Side-chain replacements in a minibinder designed against an ABM domain-containing protein

The target was an ABM domain-containing protein from Actinomycetes. Its site combined a strand near the C-terminus, hydrophobic side chains from the surrounding sheet, and charged residues on adjacent helices.

Target sequence: MFALVVKFHLIDANKAEAFDRLVAETVQAIRDHEPGTLVYATHAVEGEPLSRVFYEVYRDRAAFDEHERQPHTRRFLDRRGEFIESFRVEFLAPAAAKGLSA

Starting sequence of the 91-residue binder: QGFEVNVRALREKSDAELRQLVADILDDAQRNLSDDMAERYDLAFYVRFIASMNPLFAEALEHLAEAITEYEDPGLRERHFEAAKRALDAQ

Here is the predicted structure of the unmutated complex.
């Protein structure tokens, strides 16, 4: 498995709203077209209205590369800089899980 | 392992400052490319993020990302580095 967490800090409330709309469209396309994307979960952060946390799990690196090539992903990546103040990425090694086996 | 990106700082760079950043990454990668897959993916992720924000240098940066992630074919990796350099020099 290939996994990552991304925490976004958004510019302001209007940008956060627009970001969330773009993300909703992107997640639907992922659901429809990406069988190799095992988890793509986006989260608001309690007490941090301008923060979002994405948890992403791919079958392998090839599945991640396929996700990165999708038209919906390319559109998201091209536009997210409009909304984001900063972000941090953590690449994850699997340890123990419920709901992620196989 | 991870890294942080200050998107505001990238957005505020002049074309000249961004050109210099791209040139520095290219030069360092060509000389010092890590054998560690995770370090290569971190760098390629950062490079592709910059490319998504800036169409002027996007061609150079996409070639650079391809070079960074090419593990199996040194000749293809070198062709991508040279294509990145040519694209950057054209700007």
């Amino acid at each position: 498995m290939f996994a990552l967490v991304v925490k976004f800090h958004l510019i302001d409330a209007n940008k956060a709203e627009a970001f969330d709309r773009l993300v909703a469209e992107t997640v639907q396309a992922i659901r429809d077209h990406e069988p190799g994307t095992l988890v793509y979960a986006t989260h608001a952060v309690e007490g941090e209205p301008l923060s979002r946390v994405f948890y992403e799990v791919y079958r392998d690196r090839a599945a991640f590369d396929e996700h990165e090539r999708q038209p919906h992903t390319r559109r998201f990546l091209d536009r997210r800089g409009e909304f984001i103040e900063s972000f941090r990425v953590e690449f994850l090694a699997p340890a123990a899980a419920k709901g992620l086996s196989a | 392992q991870g890294f942080e990106v200050n998107v505001r700082a990238l957005r505020e760079k002049s074309d000249a400052e961004l050109r210099q950043l791209v040139a520095d990454i290219l030069d360092d990668a060509q000389r010092n490319l890590s054998d560690d897959m995770a370090e290569r993916y971190d760098l390629a992720f950062y490079v592709r993020f910059i490319a998504s924000m800036n169409p002027l240098f996007a061609e150079a940066l996409e070639h650079l990302a391809e070079a960074i992630t090419e593990y199996e074919d040194p000749g293809l990796r070198e062709r991508h580095f040279e294509a990145a350099k040519r694209a950057l020099d054209a700007q």

All structures and effects on binding were computed, and none was tested experimentally. Residues below belong to the binder unless assigned to the target.

In the starting model, Q1, F3, V5, V7 and R8 formed backbone hydrogen bonds along the target strand from E85 to F91. The binder's third helix laid F45 and F49 against a largely hydrophobic surface around target F87. This design was the first running best.

In round 1, Y41V with E62F was predicted to bind about as well as the running best. In the third helix, valine traded the tyrosine's hydrogen bond and packing with target R61 for contact with target F91. In the fourth, phenylalanine removed a salt bridge to target R74. The new packing may have offset these losses, and neither replacement was kept.

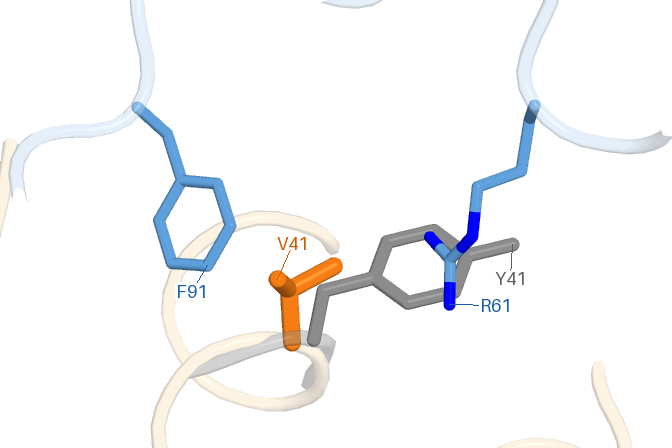
Y41V beside target R61 and F91, with the old side chain gray, the new one orange and target residues blue. Each close-up shows one of several predicted models, with close polar atoms joined by dashes; only those that persist from model to model count as bonds in the text.

In round 2, F3W seemed not to matter for predicted binding and was set aside. This loop phenylalanine had rested against target V89 and F91, with a backbone hydrogen bond to the former. Tryptophan only grazed the strand, suggesting that those contacts were dispensable.

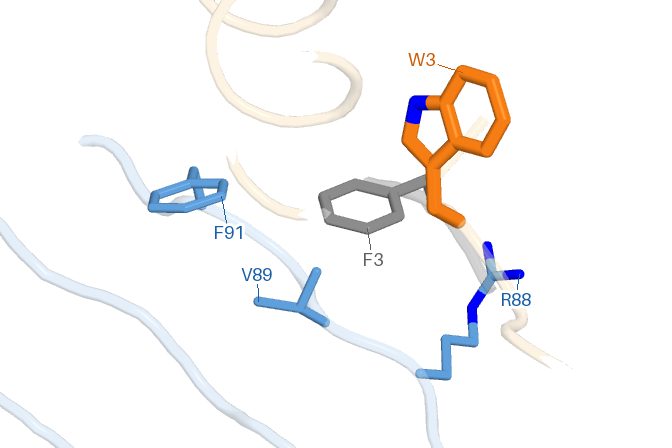
F3W with target R88, V89 and F91.

With G2S and Y41F in round 3, the binder was expected to grip the target about the same. Serine added a hydrogen bond to target R88 and contact with target E90. Phenylalanine, lacking the hydroxyl that bonded to target R61, settled among the target's aromatic F2, F64 and F91. The pair was not retained.

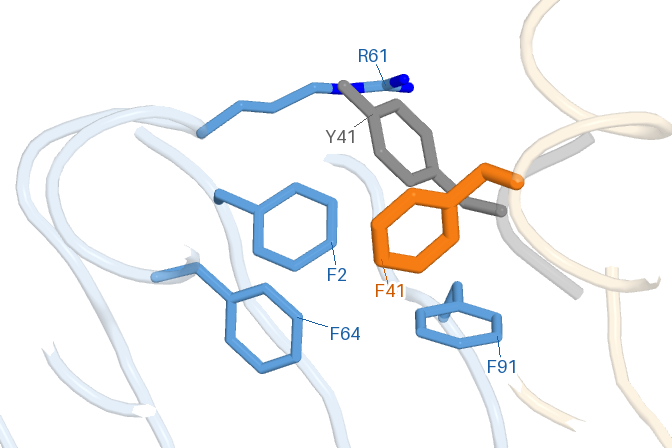
Y41F with target F2, R61, F64 and F91.

Predicted affinity improved with F45Y in round 4, giving a new running best. The ring kept its contacts with target F87, V89 and F91, left target F64, and gained packing and a hydrogen bond with target R80. Tyrosine probably suited this spot by covering the hydrophobic patch while offering a hydroxyl to the bordering arginine.

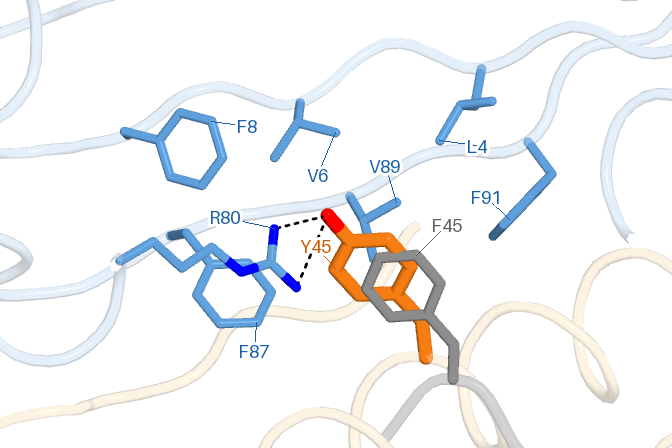
F45Y with target L4, V6, F8, R80, F87, V89 and F91.

Modeled binding with V7L worsened sharply in round 5, and valine stayed. From the first helix, it had fitted against target I84 through F87 and made a backbone hydrogen bond to target E85. The leucine variant could not be placed reliably, perhaps because so close a fit left no room for a longer side chain.

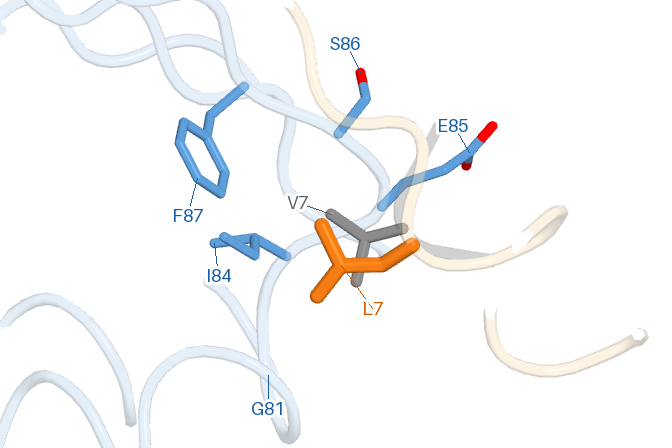
V7L with target G81 and I84 through F87.

The round 6 variant, L18I with Y46N, was predicted to bind tighter and became the running best. Position 18 lay away from the interface before and after, whereas asparagine met target F87 where tyrosine had made no lasting contact. G2 and E4 gained hydrogen bonds to target R88 and S86, respectively, while F3 lost its bond to target V89. The smaller residue at 46 may have let the binder reseat, but neither replacement was tested alone.

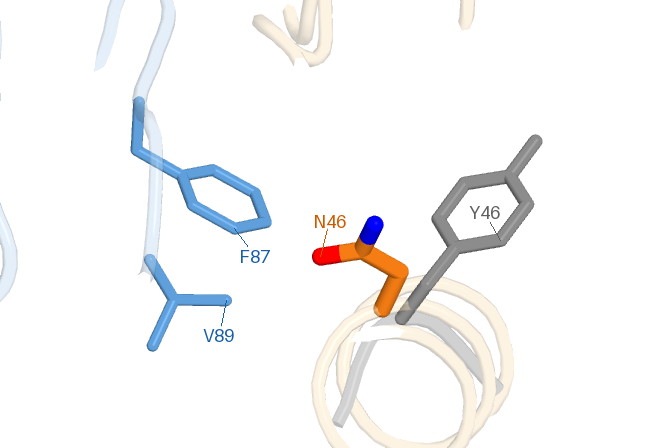
Y46N with target F87 and V89.

In round 7, V5Y with V7Q was predicted to bind far worse than the running best and was dropped. Tyrosine lost the valine's packing and backbone hydrogen bond with target F87. Glutamine kept the backbone bond to target E85 and reached target I11 and G81, but gave up packing against target I84, S86 and F87. New contacts from the third helix apparently could not compensate for the disturbed strand pairing.

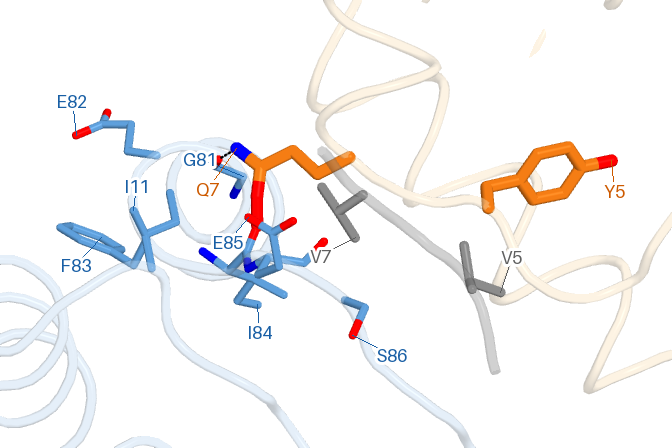
V7Q and V5Y with target I11 and G81 through S86.

In round 8, G2M with E4W appeared to make little difference to computed binding, and neither was kept. Methionine lost the glycine's backbone hydrogen bond to target R88. Tryptophan exchanged a hydrogen bond to target S86 for broader packing across target K7 and S86 through R88, possibly an even trade.

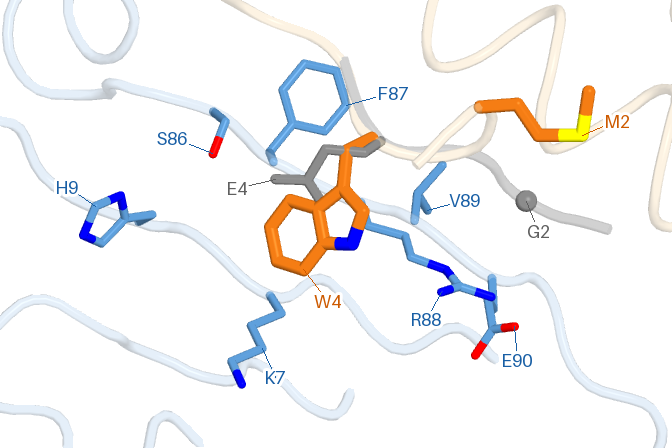
E4W and G2M with target K7, H9 and S86 through E90.

With F3P and R48K in round 9, the modeled binder gripped the target better, and both were carried forward. Proline, like the phenylalanine before it, only brushed target F87 and R88. Lysine in the third helix formed a salt bridge with target E68, which arginine had scarcely reached. That charge pair may have helped, as may a stiffer loop.

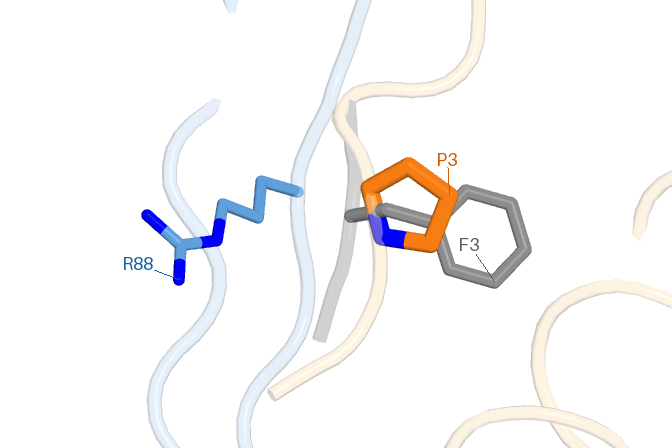
F3P with target R88.

Predicted affinity with V7K and A38T was severely compromised in round 10, and both were discarded. A38 had lain at the fringe of target F91, while V7 had sat snugly against the target strand. No dependable bound arrangement emerged. The leucine result made the long, charged lysine the likelier cause.

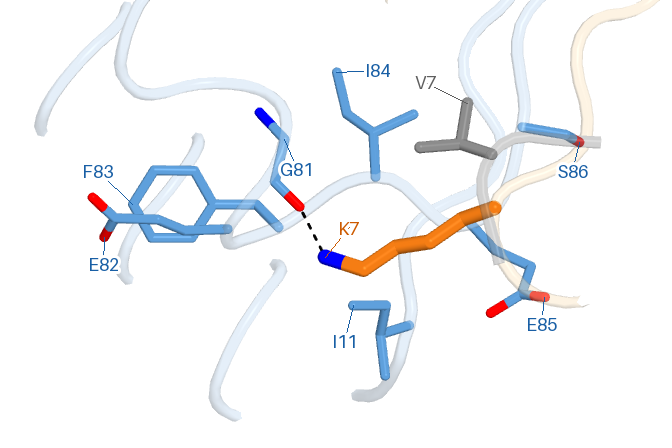
V7K with target I11 and G81 through S86.

In round 11, computed binding with Y45R and F49W worsened greatly, so the running best stood. Y45 had covered the hydrophobic patch, and F49 had lain against target R80, G81, I84 and F87. The variant's placement was too uncertain to assign contacts. A positive charge near target R80 and an oversized ring were both plausible liabilities.

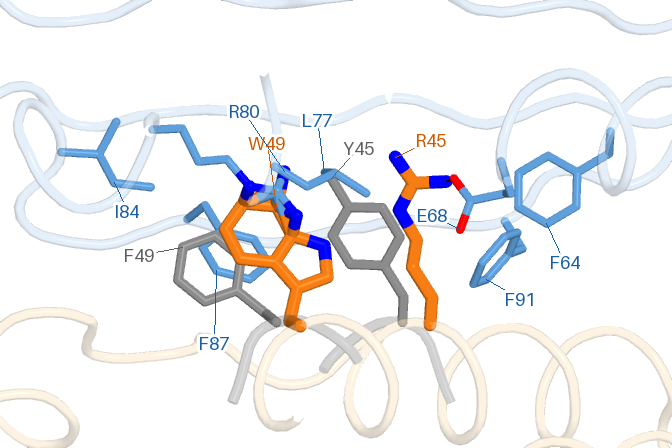
Y45R and F49W with target F64, E68, L77, R80, I84, F87 and F91.

The round 12 variant, E4N with R8P, was predicted to bind much more weakly and was rejected. Asparagine lost the hydrogen bond to target S86. Proline still touched target E85 but, having neither a charge nor an amide hydrogen, made neither the arginine's salt bridge nor its backbone hydrogen bond. Neighboring V7 and R11 also lost contacts, suggesting that the first helix had loosened its hold.

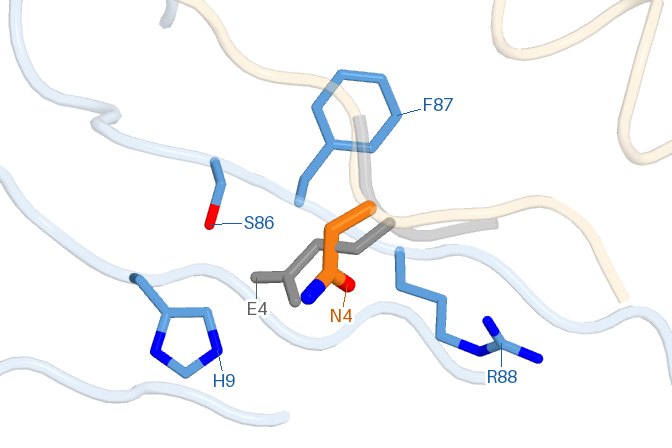
E4N with target H9, S86, F87 and R88.

In round 13, Y41F with Y71D was predicted to bind better than the running best and replaced it. F41 kept the packing against target F2, R61 and F91 without the hydrogen bond to that arginine. In a loop, D71 formed a salt bridge with the same arginine, which Y71 had only skimmed. Y45 also gained contact with target V6. Since the earlier pair containing Y41F had been neutral, the aspartate or the combination may have supplied the gain.

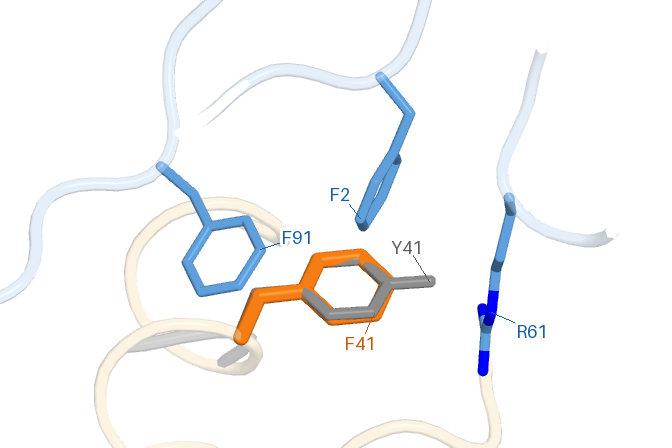
Y41F with target F2, R61 and F91.

In round 14, F57Y with A84I seemed to hurt predicted binding and was not adopted. These positions, in the fourth and fifth helices, had no persistent target contact before or after, so the contacts did not explain the result.

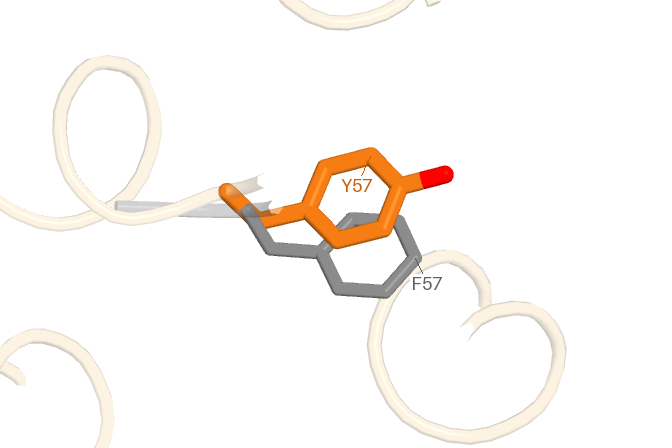
F57Y, with no target residue near enough to be drawn.

With Y45F in round 15, the binder was expected to grip the target less well, and tyrosine was retained. Phenylalanine still covered target V6, F87, V89 and F91 but lost the packing and hydrogen bond with target R80. D42 also lost its hydrogen bond to target F91, and N46 its contact with target F87. This reversal of round 4 again pointed to the hydroxyl.

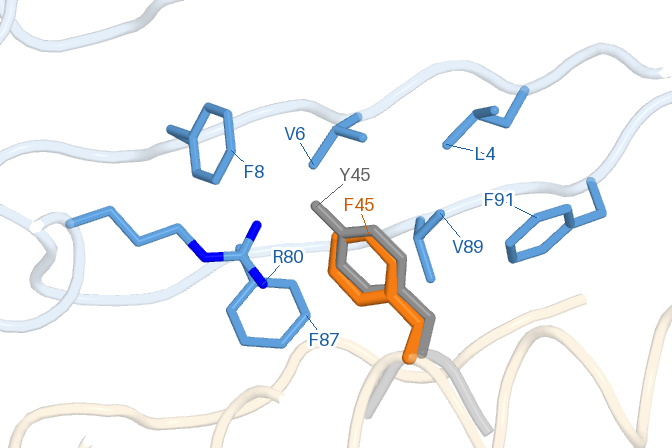
Y45F with target L4, V6, F8, R80, F87, V89 and F91.

Predicted affinity with Y45V and N46Y fell steeply in round 16, and neither was kept. Valine still touched target F87, V89 and F91 but no longer reached target V6 or R80, while tyrosine at 46 lost the contact with target F87. Salt bridges gained elsewhere apparently did not make up for the thinner central packing.

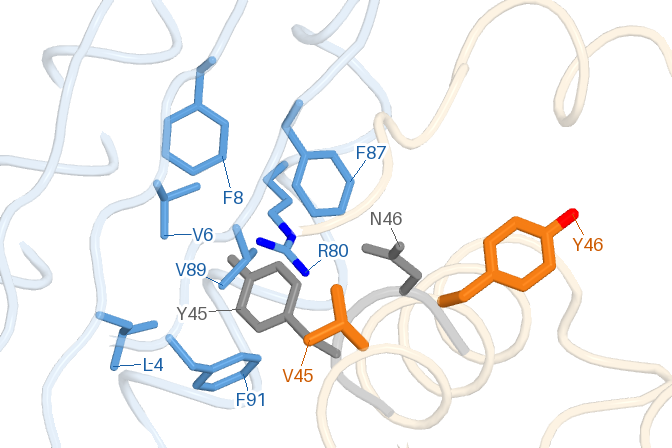
Y45V and N46Y with target L4, V6, F8, R80, F87, V89 and F91.

Modeled binding with D42E and K48R held about level in round 17, leaving the running best unchanged. Glutamate traded a hydrogen bond to the backbone of target F91 for packing along target V89 through F91, and arginine lost the salt bridge to target E68. Either the changes offset each other or that bridge mattered little.

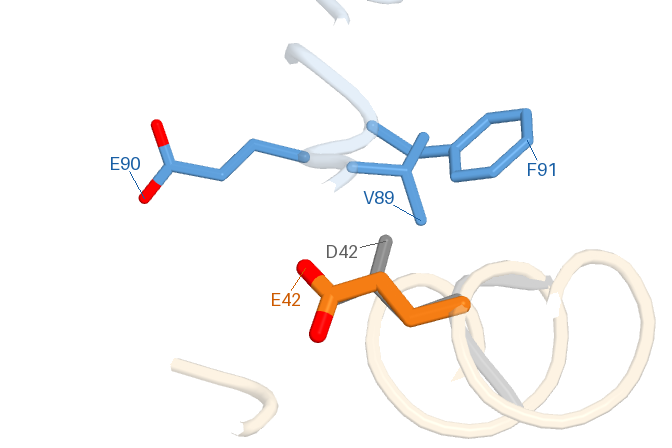
D42E with target V89, E90 and F91.

The overall best design came from round 13 and carried F3P, L18I, Y41F, F45Y, Y46N, R48K and Y71D. It was predicted to bind far better than the start, with a confidently modeled interface.

Final sequence: QGPEVNVRALREKSDAEIRQLVADILDDAQRNLSDDMAERFDLAYNVKFIASMNPLFAEALEHLAEAITEDEDPGLRERHFEAAKRALDAQ

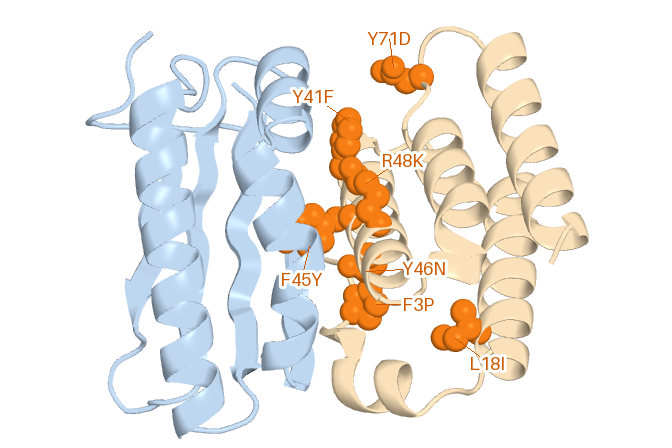
The final complex, with the target pale blue, the binder pale orange and side chains that differ from the start as orange spheres.

Overall, the predictions favored a binder that paired its backbone with target E85 and F87, using compact valines at positions 5 and 7 and an arginine at 8 opposite the glutamate. On the hydrophobic surface they favored aromatic residues at 41, 45 and 49, with the clearest support for tyrosine at 45, which also bonded to target R80. A small asparagine at 46, lysine at 48 facing target E68 and aspartate at 71 facing target R61 accompanied gains, though only in paired replacements. Positions 2, 3, 4 and 41 tolerated some variation. The predictions argued against longer side chains at 7 or losing the tyrosine at 45 and, less certainly because these came in pairs, against proline at 8 or bulkier residues at 5, 46 and 49.